Engineer: What is the starting design, and how does it sit? These are the sequences.

Target, a 5-formyltetrahydrofolate cyclo-ligase from Coriobacteriia: MALPPDWKDGPVSGKSALRKRYRAIRASLARNERGSADRSIAHRIIHSPEFMDAEIIVSYLSCGAEVDTHAIIERAWIMGKTVVLPRCVAGSRLMRWFKVDSFEGLERGSLGILEPHVDPGREVDPCGKRHVLALVPGLAFDMQGFRLGYGGGFYDTFLERFDGISLGLCREVQVVDSLEALCAVDSHDVPVGAIATEKRLIVPSGNS

Starting minibinder, 77 residues: MSEKDREELFDQFLRIQDRFKKRLKEEHEEGRGGNYEEAMAIIDHFDAEEFFAFVRKNLDLSEEDEREFEDFLRRRQ

Predicted complex (target, then binder):
Amino acid sequence: MALPPDWKDGPVSGKSALRKRYRAIRASLARNERGSADRSIAHRIIHSPEFMDAEIIVSYLSCGAEVDTHAIIERAWIMGKTVVLPRCVAGSRLMRWFKVDSFEGLERGSLGILEPHVDPGREVDPCGKRHVLALVPGLAFDMQGFRLGYGGGFYDTFLERFDGISLGLCREVQVVDSLEALCAVDSHDVPVGAIATEKRLIVPSGNS
Amino acid sequence: MSEKDREELFDQFLRIQDRFKKRLKEEHEEGRGGNYEEAMAIIDHFDAEEFFAFVRKNLDLSEEDEREFEDFLRRRQ
Repeated sequence: MALPPDWKDGPVSGKSALRKRYRAIRASLARNERGSADRSIAHRIIHSPEFMDAEIIVSYLSCGAEVDTHAIIERAWIMGKTVVLPRCVAGSRLMRWFKVDSFEGLERGSLGILEPHVDPGREVDPCGKRHVLALVPGLAFDMQGFRLGYGGGFYDTFLERFDGISLGLCREVQVVDSLEALCAVDSHDVPVGAIATEKRLIVPSGNS
Repeated sequence: MSEKDREELFDQFLRIQDRFKKRLKEEHEEGRGGNYEEAMAIIDHFDAEEFFAFVRKNLDLSEEDEREFEDFLRRRQ
């Protein structure tokens, strides 16, 4: 028996209040403070063995207060890696991933976020491939790798299938001790393998 | 900045955000914001400066509203 399409959208949970709080925390950081943090995060990722070994970088294209991925993406291109960006599938929680060679030619999708055009010749399924590193956005990450996302379920759905190396990107103020203790972890949530902040790389117990 | 000062700053921004999101929603519900639904999808990615700019573009702000934004930005430094 298949689960209902909206089973994750039950009664209002503590996640909504936490999302509001962490959106405000992230948005309130000064731009110079974020810029300095994001440069440190990018440097940590670019020089990691995981990035060096990766043939495919699954990334988001950062906007607003998100951790900036532009330098990471540019470095990946310089090194000859394949970079894929997501396009949301309307009416679902699915993302399709498309190879992009530049920041040009992206279109604004239904959620107002820049997305690659549908191009079957560029579509990549990053699941089941070797040497894949996924850069994962979020409002908060805990010490066990669980993520507080934006509420749309897109990365939750992706992470259920993804078997490569997943790396959450956030600033230290977005790190929490335990999302489970705050009743913000569902049974189907898949934690990321590690979290990169401006101060450290967090590798949850059992992932080392 | 002390941890307490940073917490007060976060709380200040949360109150600003809540109040102006409510005003933006009211404008949309009264039929004055045809493109608000698309913008609301990305508003959660905005930093404070982007949020204030969006609010200025879409609402009529008082001098008191503008002083509130300026006070937040000053305290954040």

Analyst: All structures and binding outcomes here are computed, not measured. The binder's first helix lays Phe10, Phe13 and Leu14 along the target helix spanning Lys20 to Ser28. Binder His45 reaches target Cys63, Glu66 and Tyr150, while binder Asp44 and Asp47 pair with target arginines.

Engineer: What happens with binder glutamate 7 to arginine, histidine 45 to arginine and phenylalanine 46 to glycine?

Analyst: Predicted affinity rises, and this becomes the working design. Arg45 keeps the histidine's contacts, adding target Ile113 and a salt bridge to Glu66. Its length and charge plausibly help, though the substitutions share the credit. Position 46 only grazes the target, and 7 has no steady contact.

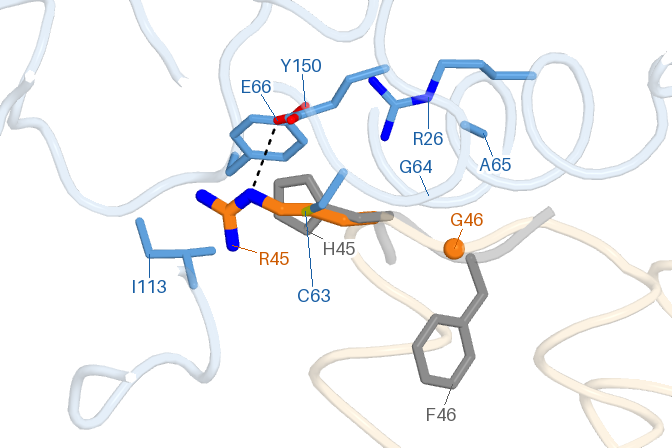
Histidine 45 to arginine and phenylalanine 46 to glycine near target Glu66 and Tyr150, with old side chains gray, new ones orange and target residues blue. Only one of the repeated predictions is pictured each time, with dashes for its possible hydrogen bonds; a bond that most other predictions lack is treated as absent in the text.

Engineer: Phenylalanine 10 to leucine, isoleucine 43 to threonine and phenylalanine 72 to glutamate?

Analyst: The modelled interface deteriorates sharply, leaving no reliable pose. Phe10 rests on target Ile25 and Phe72 on Ser28, so losing both rings may remove important packing.

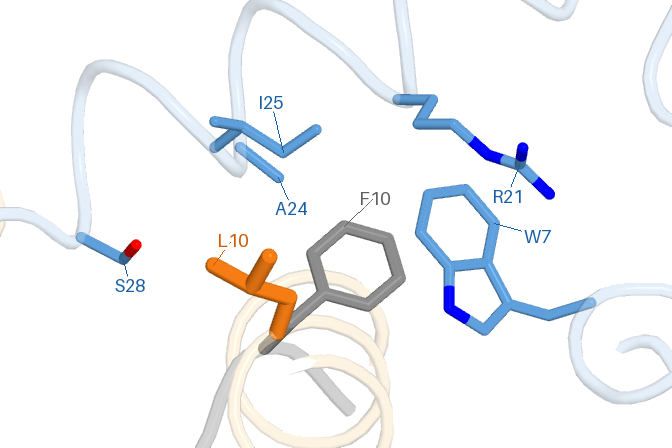
Phenylalanine 10 to leucine near target Ala24, Ile25 and Ser28.

Engineer: Isoleucine 43 to tyrosine with arginine 76 to isoleucine?

Analyst: Predicted affinity falls steeply. Tyr43 lies against target Arg23, but Ile76 trades the arginine's hold on Leu29 and Ala30 for a backbone hydrogen bond to Arg31. The binder shifts, and its Arg45 loses target Glu66.

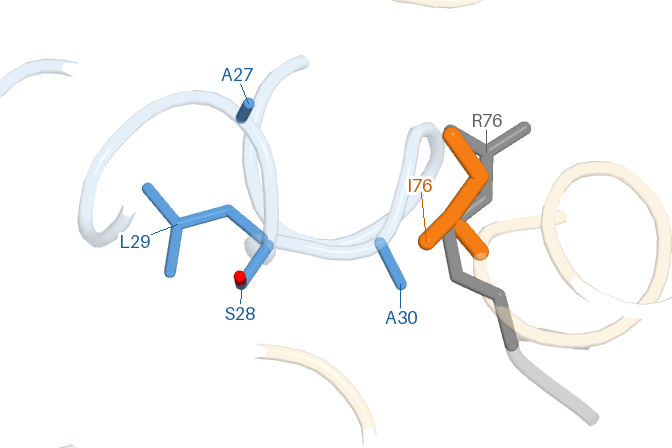
Arginine 76 to isoleucine near target Leu29 and Ala30, with the old binder laid onto the new pose.

Engineer: Arginine 7 to serine, phenylalanine 13 to histidine and leucine 14 to isoleucine?

Analyst: These are predicted to be severely damaging, with no dependable pose. Phe13 and Leu14 both cover target Ala24, where a more polar ring and a differently branched chain may fit poorly.

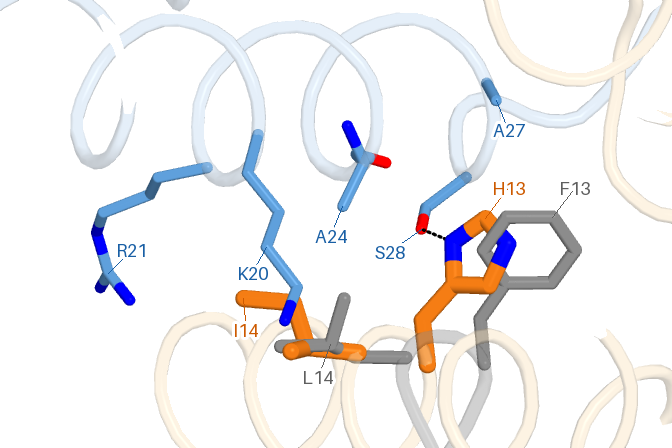
Phenylalanine 13 to histidine and leucine 14 to isoleucine near target Lys20, Ala24 and Ala27.

Engineer: Glutamate 3 to glycine, phenylalanine 13 to methionine and arginine 76 to tyrosine?

Analyst: They are predicted to be tolerated but are not carried forward. Met13 preserves the packing on target Ala24, Ala27 and Ser28, suggesting that nonpolar bulk suffices. Tyr76 retains the hydrogen bond to target Leu29 and adds one to Arg34. Gly3 merely brushes the target.

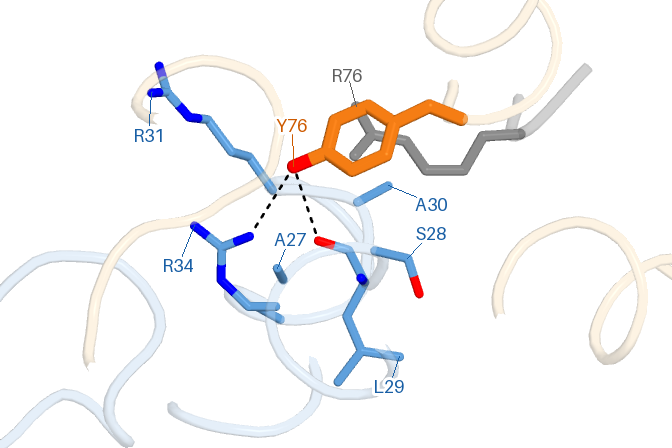
Arginine 76 to tyrosine near target Leu29, Ala30 and Arg34.

Engineer: Arginine 7 to asparagine with aspartate 47 to threonine?

Analyst: Predicted affinity falls heavily, and the pose becomes uncertain. Asp47 forms salt bridges with target Arg31 and Arg34, which neutral threonine cannot replace. That seems the likelier cause, since Arg7 has no steady partner in the working design.

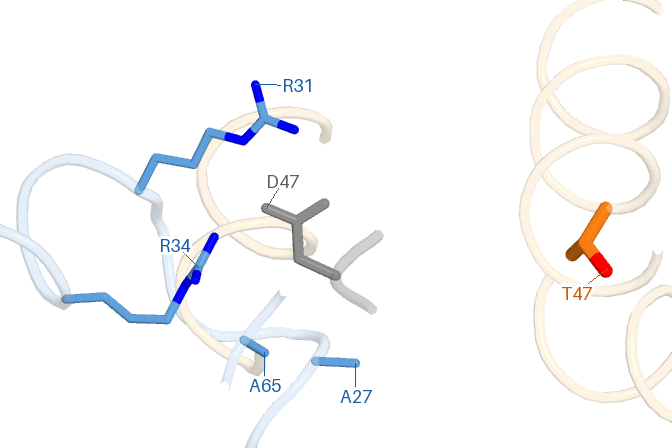
Aspartate 47 to threonine near target Arg31 and Arg34, with the variant laid onto the earlier pose.

Engineer: Aspartate 18 to asparagine, isoleucine 43 to serine and glutamate 50 to aspartate?

Analyst: The modelled interface deteriorates badly. Asp50 gains a salt bridge to target Arg31, but Asn18 loses the one to Lys20. Ser43, like isoleucine, hardly reaches target Arg23, though its small size might weaken the binder's own packing.

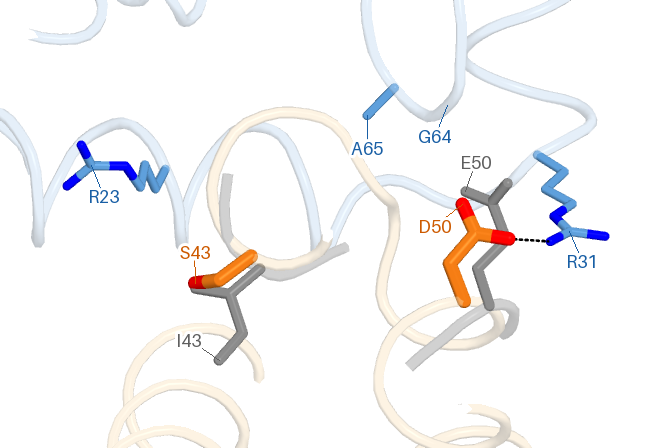
Glutamate 50 to aspartate and isoleucine 43 to serine near target Arg23 and Arg31.

Engineer: Aspartate 11 to leucine with aspartate 71 to glutamate?

Analyst: Predicted affinity falls. Neither position contacts the target steadily, before or after. Binder Arg76 moves near the like-charged target Arg34, but the contacts offer no clear explanation.

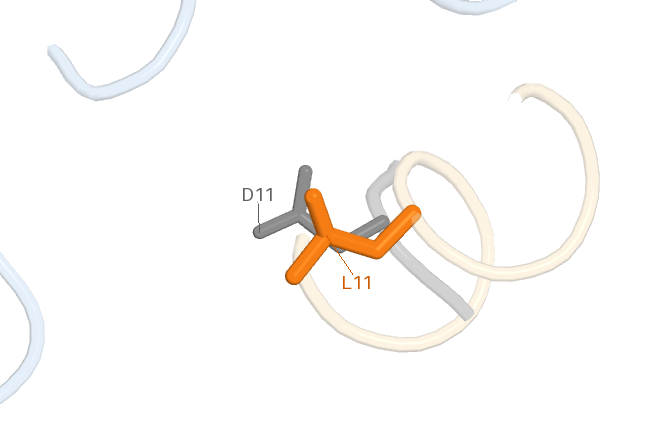
Aspartate 11 to leucine, with no target residue close enough to draw.

Engineer: Arginine 45 to tyrosine, glycine 46 to histidine and aspartate 47 to glutamate?

Analyst: The combination is predicted to be highly damaging and yields no trustworthy pose. Tyrosine cannot form the salt bridge to target Glu66, histidine may crowd the loop, and glutamate may misplace the charge facing target Arg31 and Arg34.

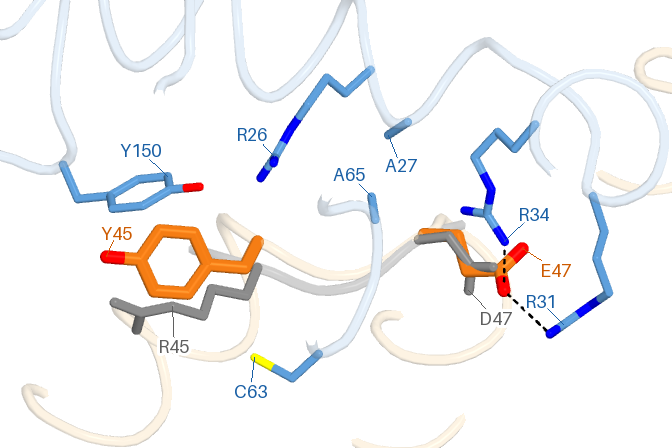
Arginine 45 to tyrosine and aspartate 47 to glutamate near target Arg31, Arg34 and Tyr150.

Engineer: Glutamine 17 to aspartate with alanine 41 to methionine?

Analyst: The modelled interface improves, making this the working design. Previously unengaged, position 17 now forms a salt bridge with target Arg23, and Met41 packs against Leu111, which alanine scarcely reaches. Either could help. The pose shifts, adding contacts along target Ser28 to Ala30, while binder Arg45 no longer pairs with Glu66, nor Asp47 with Arg31.

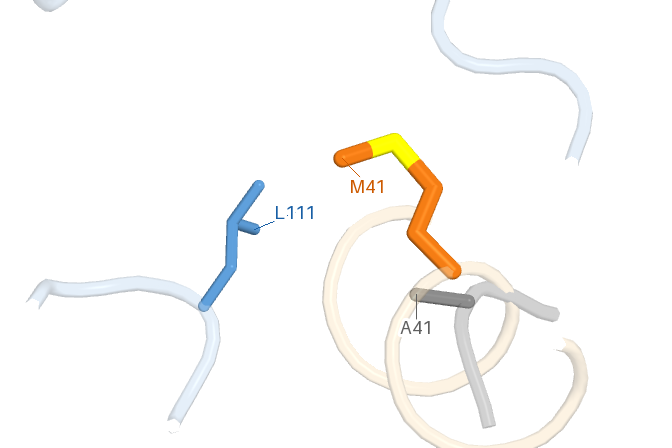
Alanine 41 to methionine beside target Leu111, with the old binder laid onto the new pose.

Engineer: Arginine 45 to tyrosine with arginine 76 to methionine?

Analyst: Predicted affinity falls sharply. Tyr45 still meets target Cys63, Ile113 and Tyr150, but the backbone hydrogen bond to Arg26 goes, and Met76 loses the bond to Ala27. The pose moves, so the arginines may help position the binder.

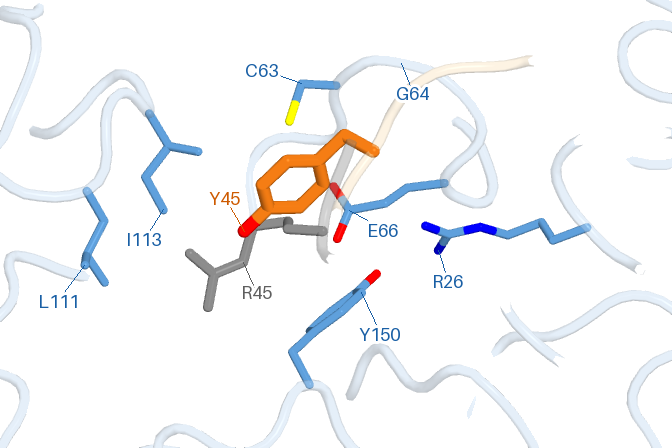
Arginine 45 to tyrosine near target Arg26, Cys63 and Tyr150.

Engineer: Isoleucine 43 to threonine, arginine 45 to histidine and glutamate 50 to proline?

Analyst: A large deterioration of the modelled interface follows. Thr43 still hydrogen-bonds to target Arg23, but His45 loses Arg26 and Cys63. Pro50 makes no steady contact and may distort its helix.

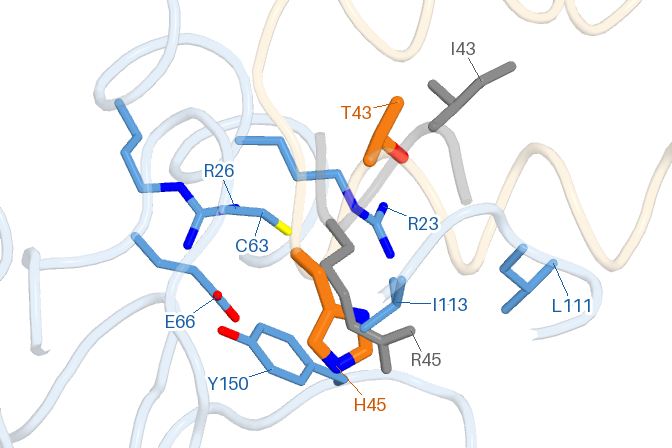
Arginine 45 to histidine and isoleucine 43 to threonine near target Arg23, Arg26 and Cys63.

Engineer: Aspartate 11 to leucine with glutamate 38 to lysine?

Analyst: Predicted affinity holds about level, so the working design stays. Leu11 remains unengaged. Where glutamate only skims target Ser110 and Leu111, Lys38 packs against both and bonds to the Ser110 backbone, without net benefit.

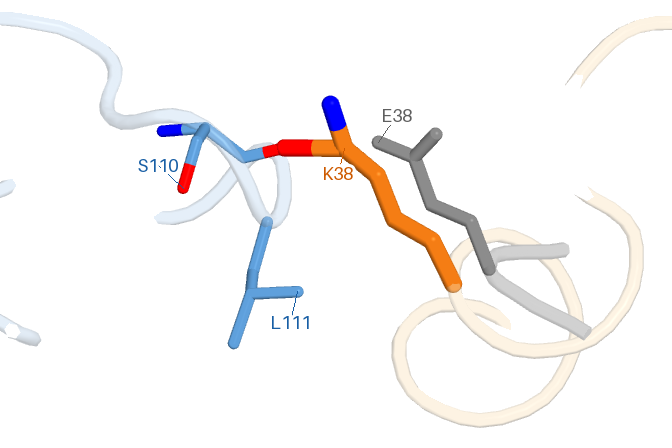
Glutamate 38 to lysine beside target Ser110 and Leu111.

Engineer: Leucine 14 to phenylalanine with alanine 48 to glutamate?

Analyst: The pair is predicted to be tolerated, and the working design stands. Phe14 keeps target Lys20 and Ala24 and adds Arg21. Glu48 gains a salt bridge to target Arg34 as binder Asp47 loses its own, perhaps an even exchange.

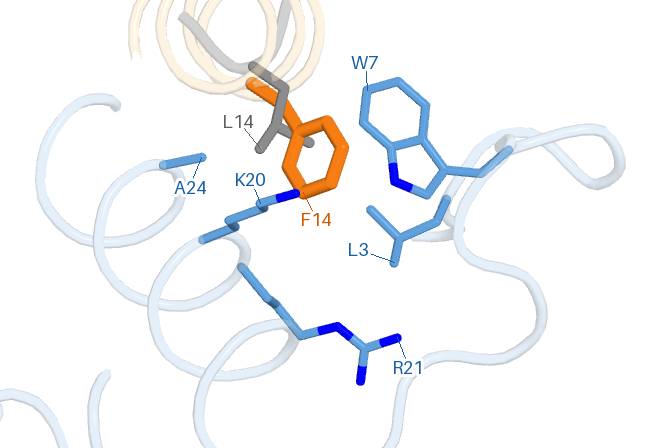
Leucine 14 to phenylalanine near target Lys20, Arg21 and Ala24.

Engineer: Leucine 14 to glutamate with isoleucine 43 to leucine?

Analyst: Predicted affinity falls. Glu14 pairs with target Arg21 but gives up packing on Lys20, and position 43 loses its backbone hydrogen bond to Arg23. The new charge apparently cannot compensate.

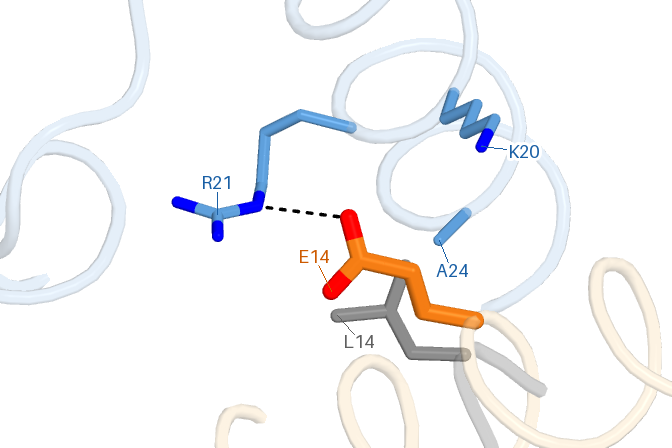
Leucine 14 to glutamate near target Lys20, Arg21 and Ala24.

Engineer: Which design is best overall?

Analyst: The one carrying Arg7, Asp17, Met41, Arg45 and Gly46. Its predicted affinity is far above the start's, and its interface is confidently modelled.

Final sequence: MSEKDRRELFDQFLRIDDRFKKRLKEEHEEGRGGNYEEAMMIIDRGDAEEFFAFVRKNLDLSEEDEREFEDFLRRRQ

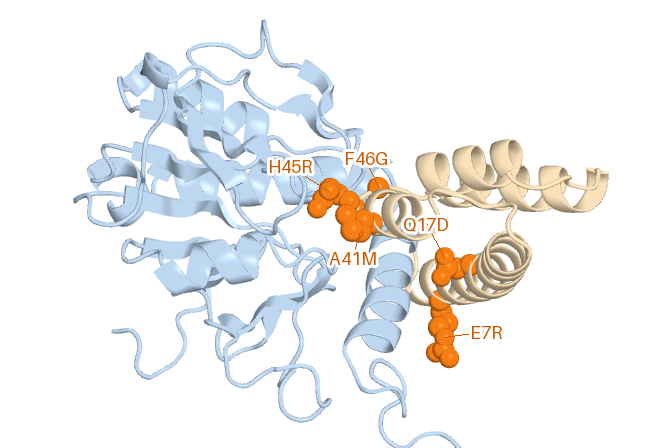
The final complex, with the target pale blue, the binder pale orange and side chains that differ from the start as orange spheres.

Engineer: What does this target want from a binder?

Analyst: The predictions favor large nonpolar side chains at binder positions 10, 13 and 14, against the target helix around Ala24, and methionine at 41 against Leu111. They favor aspartates at 17 and 44 for target Arg23, at 18 for Lys20 and at 47 for Arg34. Binder Arg45, followed by glycine, suits the patch of target Cys63, Ile113 and Tyr150, while position 76 accepts arginine or tyrosine, both hydrogen-bonding to the target backbone.

Because substitutions come in groups, individual roles remain inferences. Still, the predictions argue against polar residues at 13 and 14, neutralizing Asp18 or Asp47, and replacing Ile43, Arg45 or the Phe10 and Phe72 pair.